# Designing a minibinder against lumazine synthase

The target is 6,7-dimethyl-8-ribityllumazine synthase, an enzyme of riboflavin biosynthesis. The site is a largely helical surface with neighboring loops.

Target sequence: MRIALVVARFYEDLAERLEAGARAVLAESGITDLETFDVPGAYELPMAAKLAAESGRYAAVVCLGAVIRGETSHYDYVCGEAARGIQTVQLETGVPCSFGVLTVDTLHQALARSGGDKRDSGRHAAEAVLALLAVKQRLATAG

Starting binder, 75 residues: GFDMSGLSRSDRERILRFQRRVEAGDARGALEAFESISRRGRISVELFEQVERLFLSRMSDHPEVMREYRADLDQ

Computed backbone of the complex, before any changes:
Amino acid sequence: MRIALVVARFYEDLAERLEAGARAVLAESGITDLETFDVPGAYELPMAAKLAAESGRYAAVVCLGAVIRGETSHYDYVCGEAARGIQTVQLETGVPCSFGVLTVDTLHQALARSGGDKRDSGRHAAEAVLALLAVKQRLATAG
Amino acid sequence: GFDMSGLSRSDRERILRFQRRVEAGDARGALEAFESISRRGRISVELFEQVERLFLSRMSDHPEVMREYRADLDQ
């Protein structure tokens, strides 16, 4: 199966850390057929996820990025639209689209949630699509 | 030494203030300066990790400061 990674690289270092976490989980599950799409910021994630999901080429989409309060006057707006948009895409298309977007107040908090351990949001985003794919597969074989 | 090339005047001042407070043994002031960098700074992850390593290396024997450091991280 092929999985799309859609990565907002406004915070390049954080994006690399989250991507590494997501890739680690997917590799542990035997998934190596990945394609990455870069976008400038979290606001672009929903549209990129929609394009990937509607292409019919991917079993799931993992969305990654970071938004840190204090960098923009519109933190709540960006976070809300990214979360709402990605959720809308997965519900409308039936393609799992996970939300691995850090929505934090400080750089320190972002690092704590991108360190490759159980708190890593990139890992969680990959785990979320794998869980949804498992539900989808189980329902397809049961019925 | 920290590589401060390309930093804004504000970020350079934050890092210099942090360094001075650490060197003076001002644990409370060092924590406040560290938190200012974390909350308001626009620095690279690599530089922030260097700042954090210095903080931890010098503040490990100040349990109240370390408790506050950990509490802020858990928010």

The binder initially meets the target's Thr106, Leu107, His108 and Leu111, along with Asp13, Leu14 and Arg17. All structures, and all verdicts on whether a mutation helps binding, are computed rather than measured. Each trial mutates the best binder so far, called the template.

## Trial 1

Q: What does E49T do in the binder's helix 3?

A: It matches the template in silico and is not kept. Glu49 forms a salt bridge with the target's Arg17, while threonine makes no steady contact, so the bridge seems dispensable.

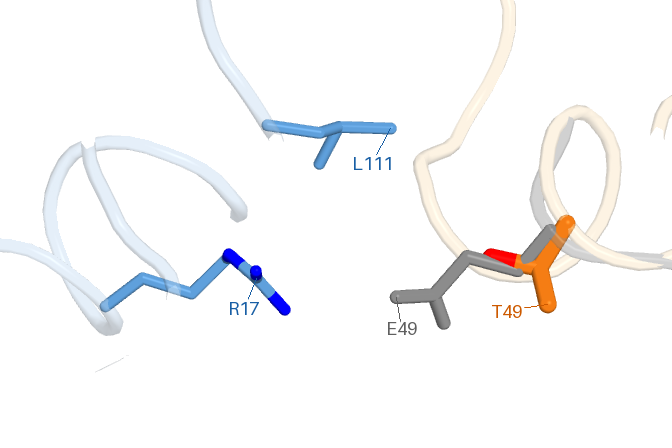
E49T near Arg17 and Leu111, with the old side chain gray, the new one orange and target residues blue. Only one of the repeated predictions is pictured each time, with dashes for its possible hydrogen bonds; the discussion ignores those that don't recur across predictions.

## Trial 2

Q: How does Y69H fare in helix 4?

A: It underperforms in silico. Tyr69 hydrogen-bonds to the target's His108 and rests against it. The histidine variant cannot be placed reliably, perhaps because its shorter side chain supports His108 poorly.

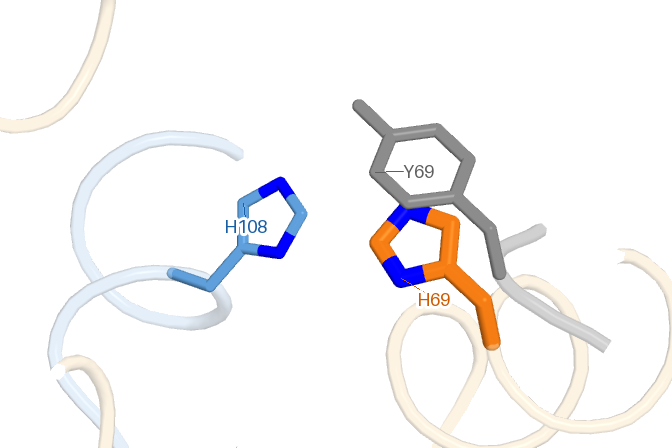
Y69H beside the target's His108.

## Trial 3

Q: What follows from V45R in helix 3?

A: The variant underperforms in silico. Val45 nestles against the target's Asp13, Leu14 and Leu111, its backbone hydrogen-bonding to Asp13. Arginine leaves the binding arrangement uncertain and is probably too long and polar here.

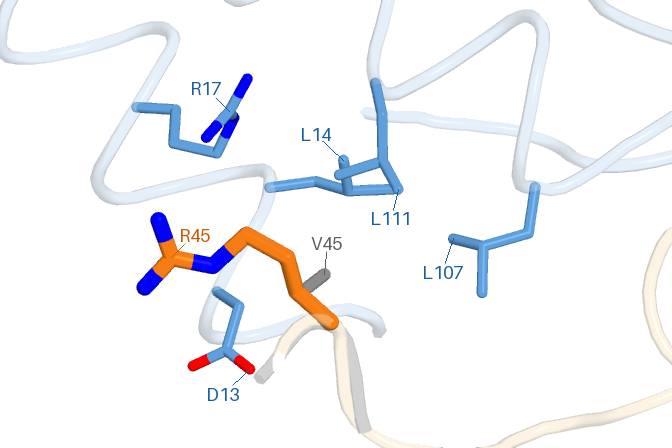
V45R among the target's Asp13, Leu14 and Leu111.

## Trial 4

Q: What about S38R in helix 2?

A: In silico, the template outperforms it. Ser38 hydrogen-bonds to the target's Thr106 and the backbones of Leu107 and His108. So close an approach likely leaves little room for arginine, which yields no dependable complex.

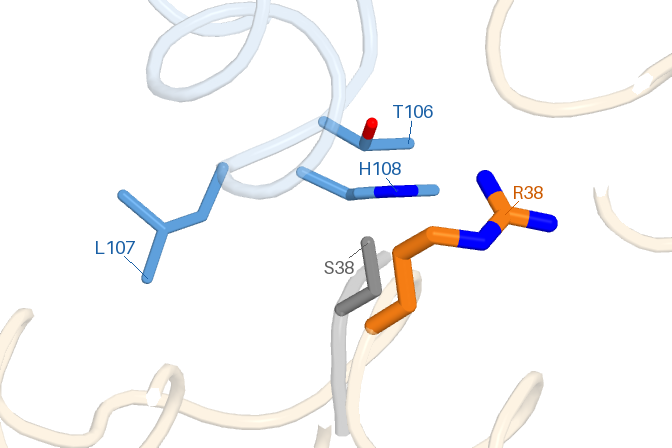
S38R with the target's Thr106, Leu107 and His108.

## Trial 5

Q: How does L73H in helix 4 compare?

A: It underperforms in silico. Leu73 lies against the target's His108, while the histidine variant's placement is uncertain. A rigid ring may fit less well than an aliphatic chain.

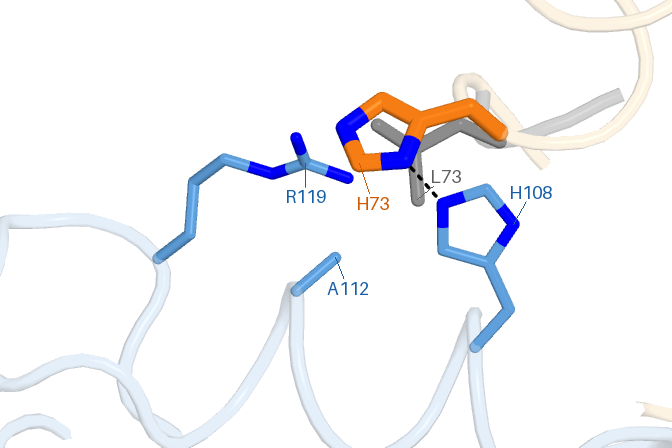
L73H near the target's His108, Ala112 and Arg119.

## Trial 6

Q: What happens with G41D, in the loop after helix 2?

A: The mutation underperforms in silico and gives no trustworthy complex. Gly41 has no steady target contact to explain this, though the loop may need glycine's backbone freedom.

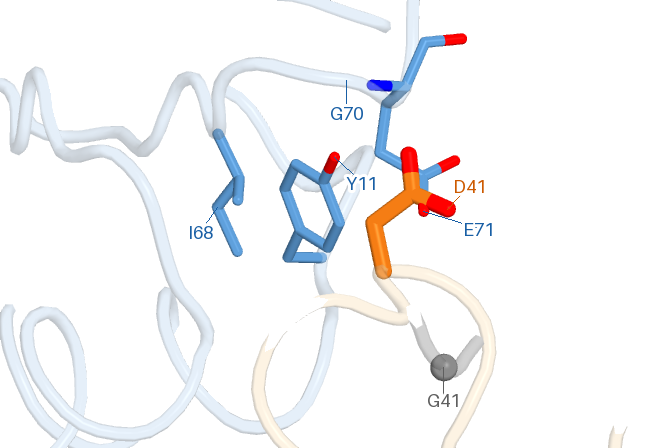
G41D laid onto the earlier design's pose, near the target's Tyr11 and Ile68.

## Trial 7

Q: What does E49M do in helix 3?

A: It outperforms the template in silico and replaces it. The salt bridge to the target's Arg17 gives way to glancing contact with Arg17 and Leu111, and the binder's Leu73 gains a backbone hydrogen bond to the target's Arg113. Methionine's long nonpolar chain may suit this edge better than threonine or glutamate, though such light contact explains little.

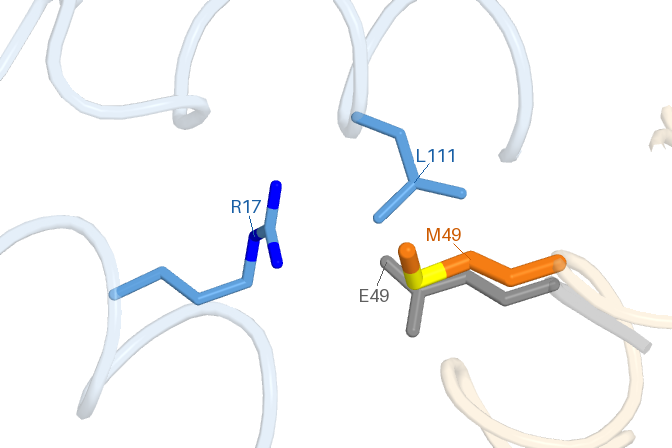
E49M beside the target's Arg17 and Leu111.

## Trial 8

Q: How does Y69H fare with Met49 in place?

A: It underperforms in silico. Histidine keeps contact with the target's His108, and the binder's Glu52 now leans on that residue too, but tyrosine's hydrogen bond is lost. Both trials suggest that the hydroxyl's reach matters.

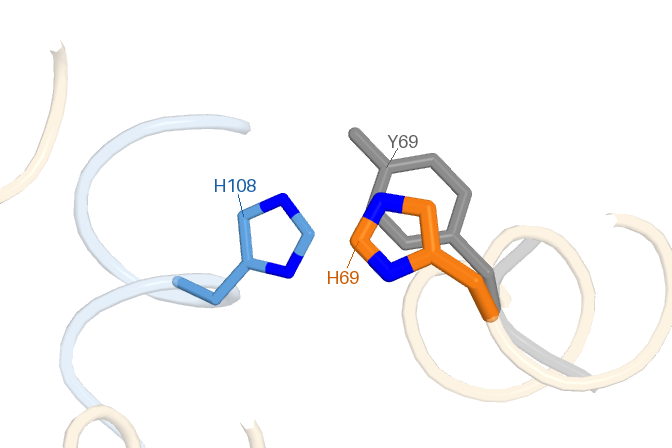
Y69H against the target's His108.

## Trial 9

Q: What comes of L73I in helix 4?

A: The two are level in silico, so leucine stays. Isoleucine retains contact with the target's His108 and the backbone hydrogen bond to Arg113. It loses contact with Ala112, apparently at little cost.

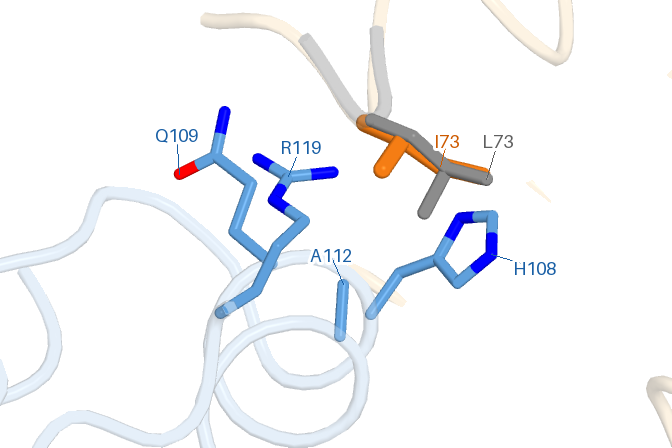
L73I near the target's His108 and Ala112.

## Trial 10

Q: How does I43P fare in the loop before helix 3?

A: This variant outperforms in silico and becomes the template. Ile43 only brushes the target's Leu107, whereas proline sits against it, and the binder's Arg42 now meets the target's Ile68. Proline's ring may hold the loop in a shape suited to these nonpolar residues.

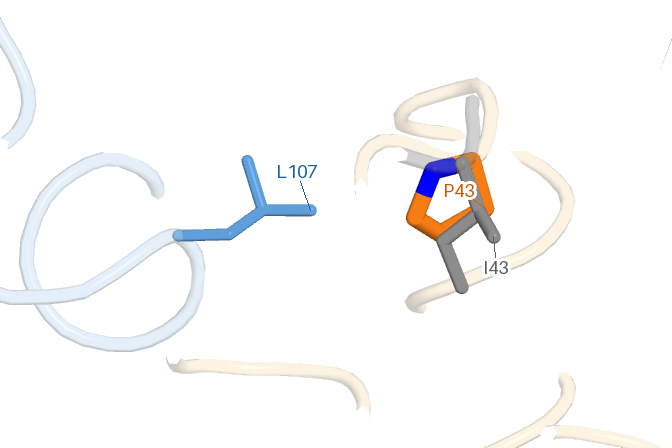
I43P beside the target's Leu107.

## Trial 11

Q: What is the effect of F48K in helix 3?

A: It underperforms in silico by a wide margin. Phe48 presses against the target's Leu107, His108 and Leu111. Lysine gives no reliable complex, plausibly because it puts a charge where a broad nonpolar ring fits.

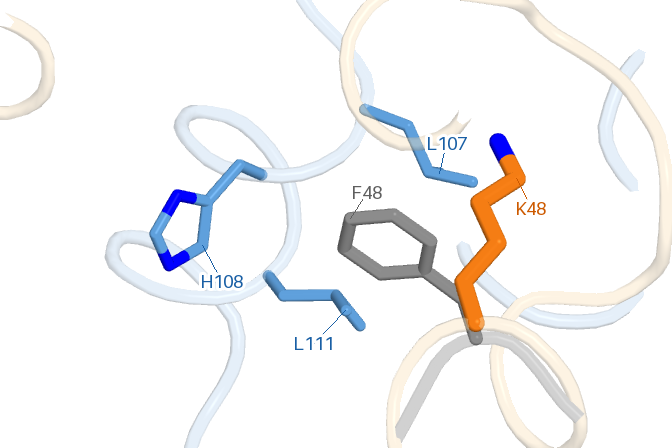
F48K laid onto the earlier design's pose, with the target's Leu107, His108 and Leu111.

## Trial 12

Q: What about Q75E at the binder's C-terminus?

A: It ties in silico and is set aside. Gln75 grazes the target's Gln109 and Arg113. Glutamate gains a backbone hydrogen bond to Arg113 but approaches the similarly charged Asp105, and the effects may cancel.

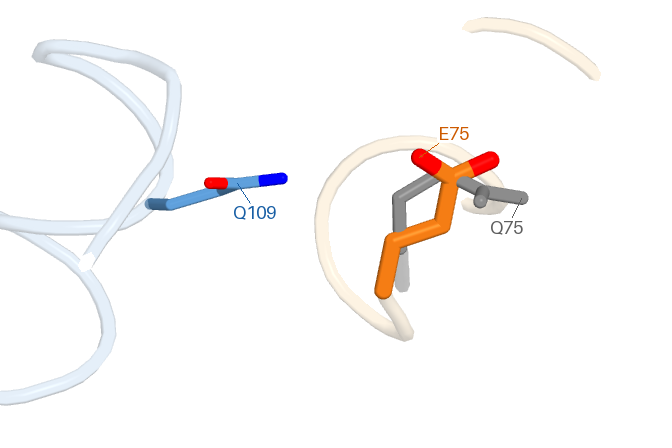
Q75E near the target's Gln109.

## Trial 13

Q: What does L73R do in helix 4?

A: It outperforms in silico and is carried forward. In this template, Leu73 contacts only the target's His108. Arginine also reaches Ala112 and restores the backbone hydrogen bond to Arg113, despite nearing the positive Arg119. Its flexible stem may offer the aliphatic surface that leucine and isoleucine have and histidine lacks.

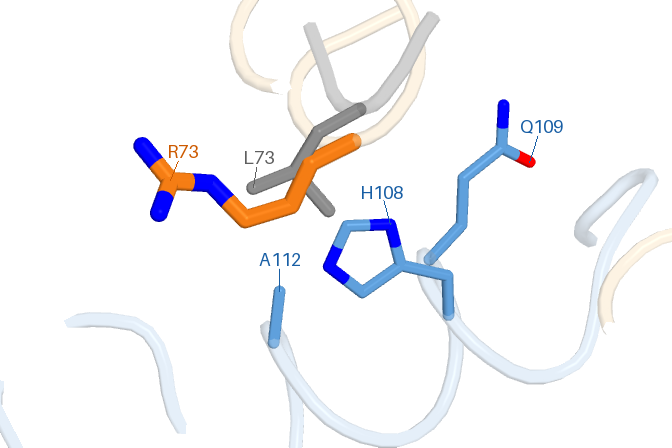
L73R with the target's His108, Gln109 and Ala112.

## Trial 14

Q: How does S44Y fare just before helix 3?

A: In silico, it underperforms badly. Ser44 skims the target's Asp13, while tyrosine skims Leu107. The binder's Arg39, Arg42 and Pro43 lose their contacts with the target's Thr106, Ile68 and Leu107, respectively, and its Glu46 nears the negative Asp13. New contacts from the binder's Met49 to Leu111 and Asp72 to His108 do not compensate. The bulky ring may displace the loop.

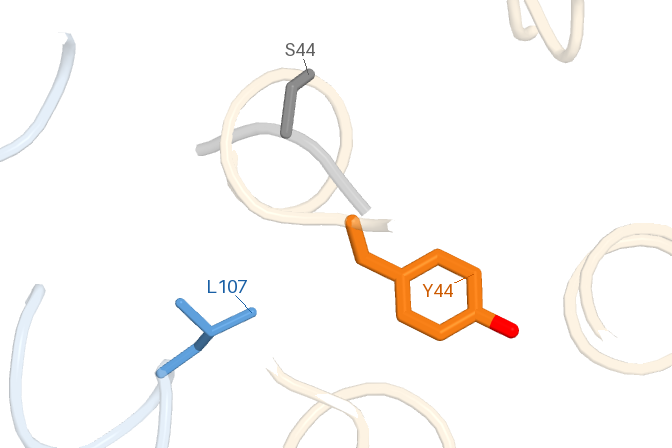
S44Y near the target's Leu107, with the old binder laid onto the new pose.

## Trial 15

Q: What follows from D72E in helix 4?

A: The mutation outperforms in silico and joins the template. Asp72 offers only a backbone hydrogen bond to the target's Gln109. Glutamate keeps it, rests on Thr106 and hydrogen-bonds to Thr106 and His108. Its extra methylene probably brings the carboxylate within reach.

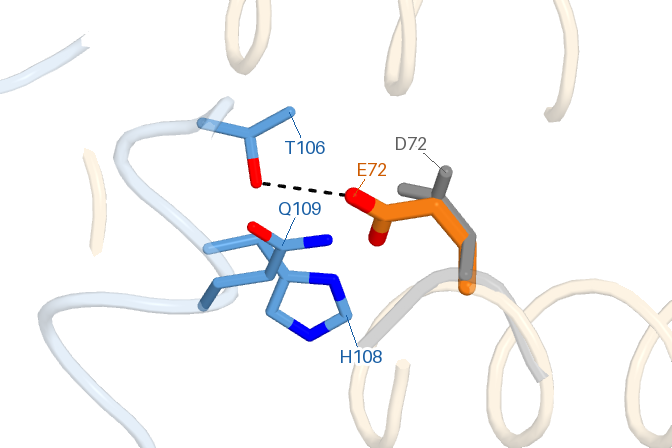
D72E with the target's Thr106, His108 and Gln109.

## Trial 16

Q: How does F48I in helix 3 compare?

A: It underperforms in silico. Isoleucine keeps phenylalanine's contact with the target's Leu107 but misses His108 and Leu111. The binder's Arg42 also leaves the target's Ile68, although its Asp74 gains a backbone hydrogen bond to Arg113. Nonpolar character alone seems insufficient without the ring's breadth.

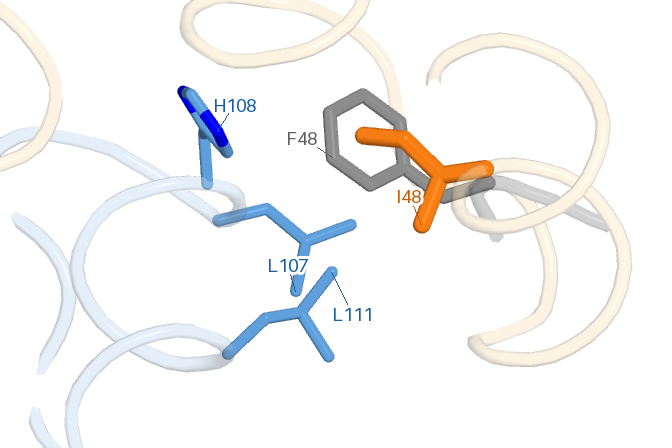
F48I among the target's Leu107, His108 and Leu111.

## Trial 17

Q: What happens with F34W in helix 2?

A: Performance in silico is about unchanged, and phenylalanine stays. Either ring lies against the target's His108, but with tryptophan the binder's Glu52 loses its hydrogen bond to that histidine. The extra bulk brings no evident benefit.

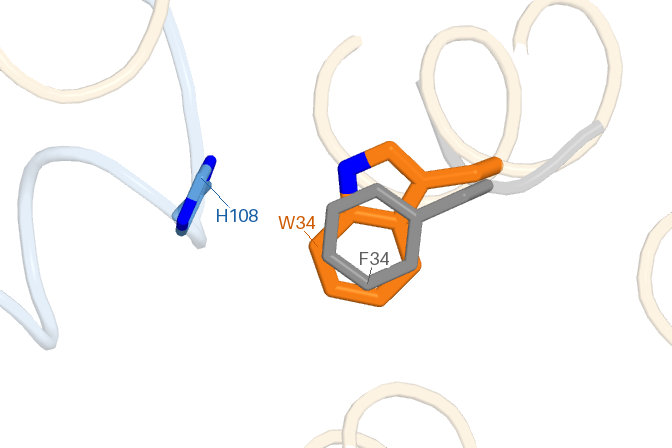
F34W beside the target's His108.

## Trial 18

Q: What does S44E do just before helix 3?

A: It underperforms sharply in silico. Serine's light touch on the target's Asp13 disappears, and the binder's Arg42 and Pro43 come off the target's Ile68 and Leu107. Hydrogen bonds gained from the binder's Ser38 to Leu107's backbone, and from Asp74's backbone to Arg113, do not rescue it. Since tyrosine also disrupts this loop, serine may shape it, perhaps by capping helix 3.

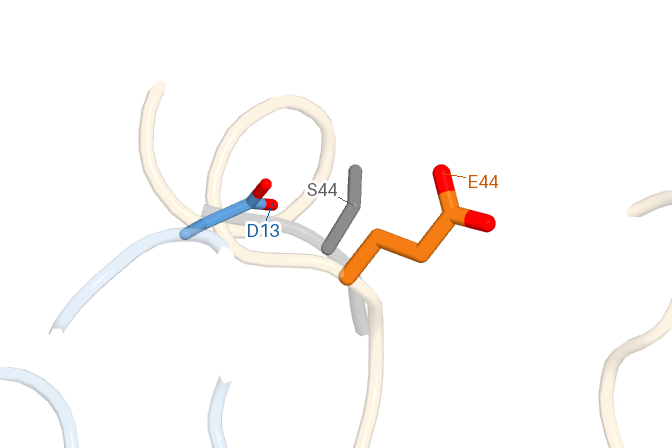
S44E near the target's Asp13.

## What this target wants

The best design combines I43P, E49M, D72E and L73R. It far outperforms the starting binder in silico, with a confidently predicted interface.

Final sequence: GFDMSGLSRSDRERILRFQRRVEAGDARGALEAFESISRRGRPSVELFMQVERLFLSRMSDHPEVMREYRAERDQ

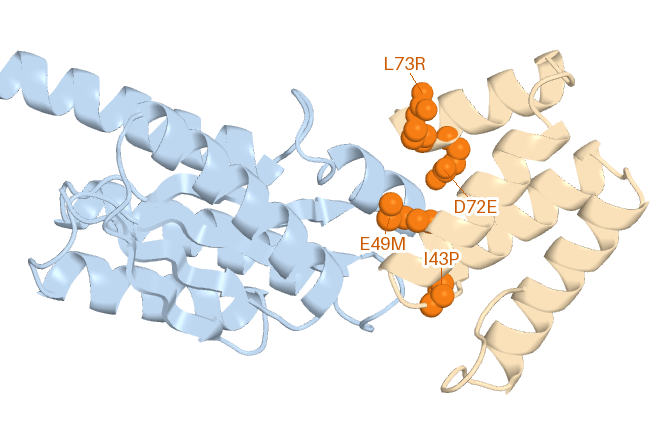
The final complex, with the target pale blue, the binder pale orange and side chains that differ from the start as orange spheres.

The predictions favor surrounding the target's His108. The binder's Phe34, Phe48, Tyr69 and Arg73 lie against it, while Ser38, Glu52, Tyr69 and Glu72 supply hydrogen bonds. Binder position 34 accepts either aromatic tried, 69 prefers tyrosine, 72 the longer acid, and 73 arginine, whose backbone bonds to the target's Arg113. Next door, the binder's Asp74 forms a salt bridge with the target's Arg119.

For the target's Leu14, Leu107 and Leu111, the predictions favor nonpolar partners: compact valine at binder position 45, proline at 43 and a broad ring at 48, with methionine nearby at 49. They also favor keeping Ser38, Gly41 and Ser44 small. They weigh against long, charged side chains at 38, 45 and 48, histidine at 69 or 73, and mutations that pull the binder's loop away from the target's Ile68 and Leu107.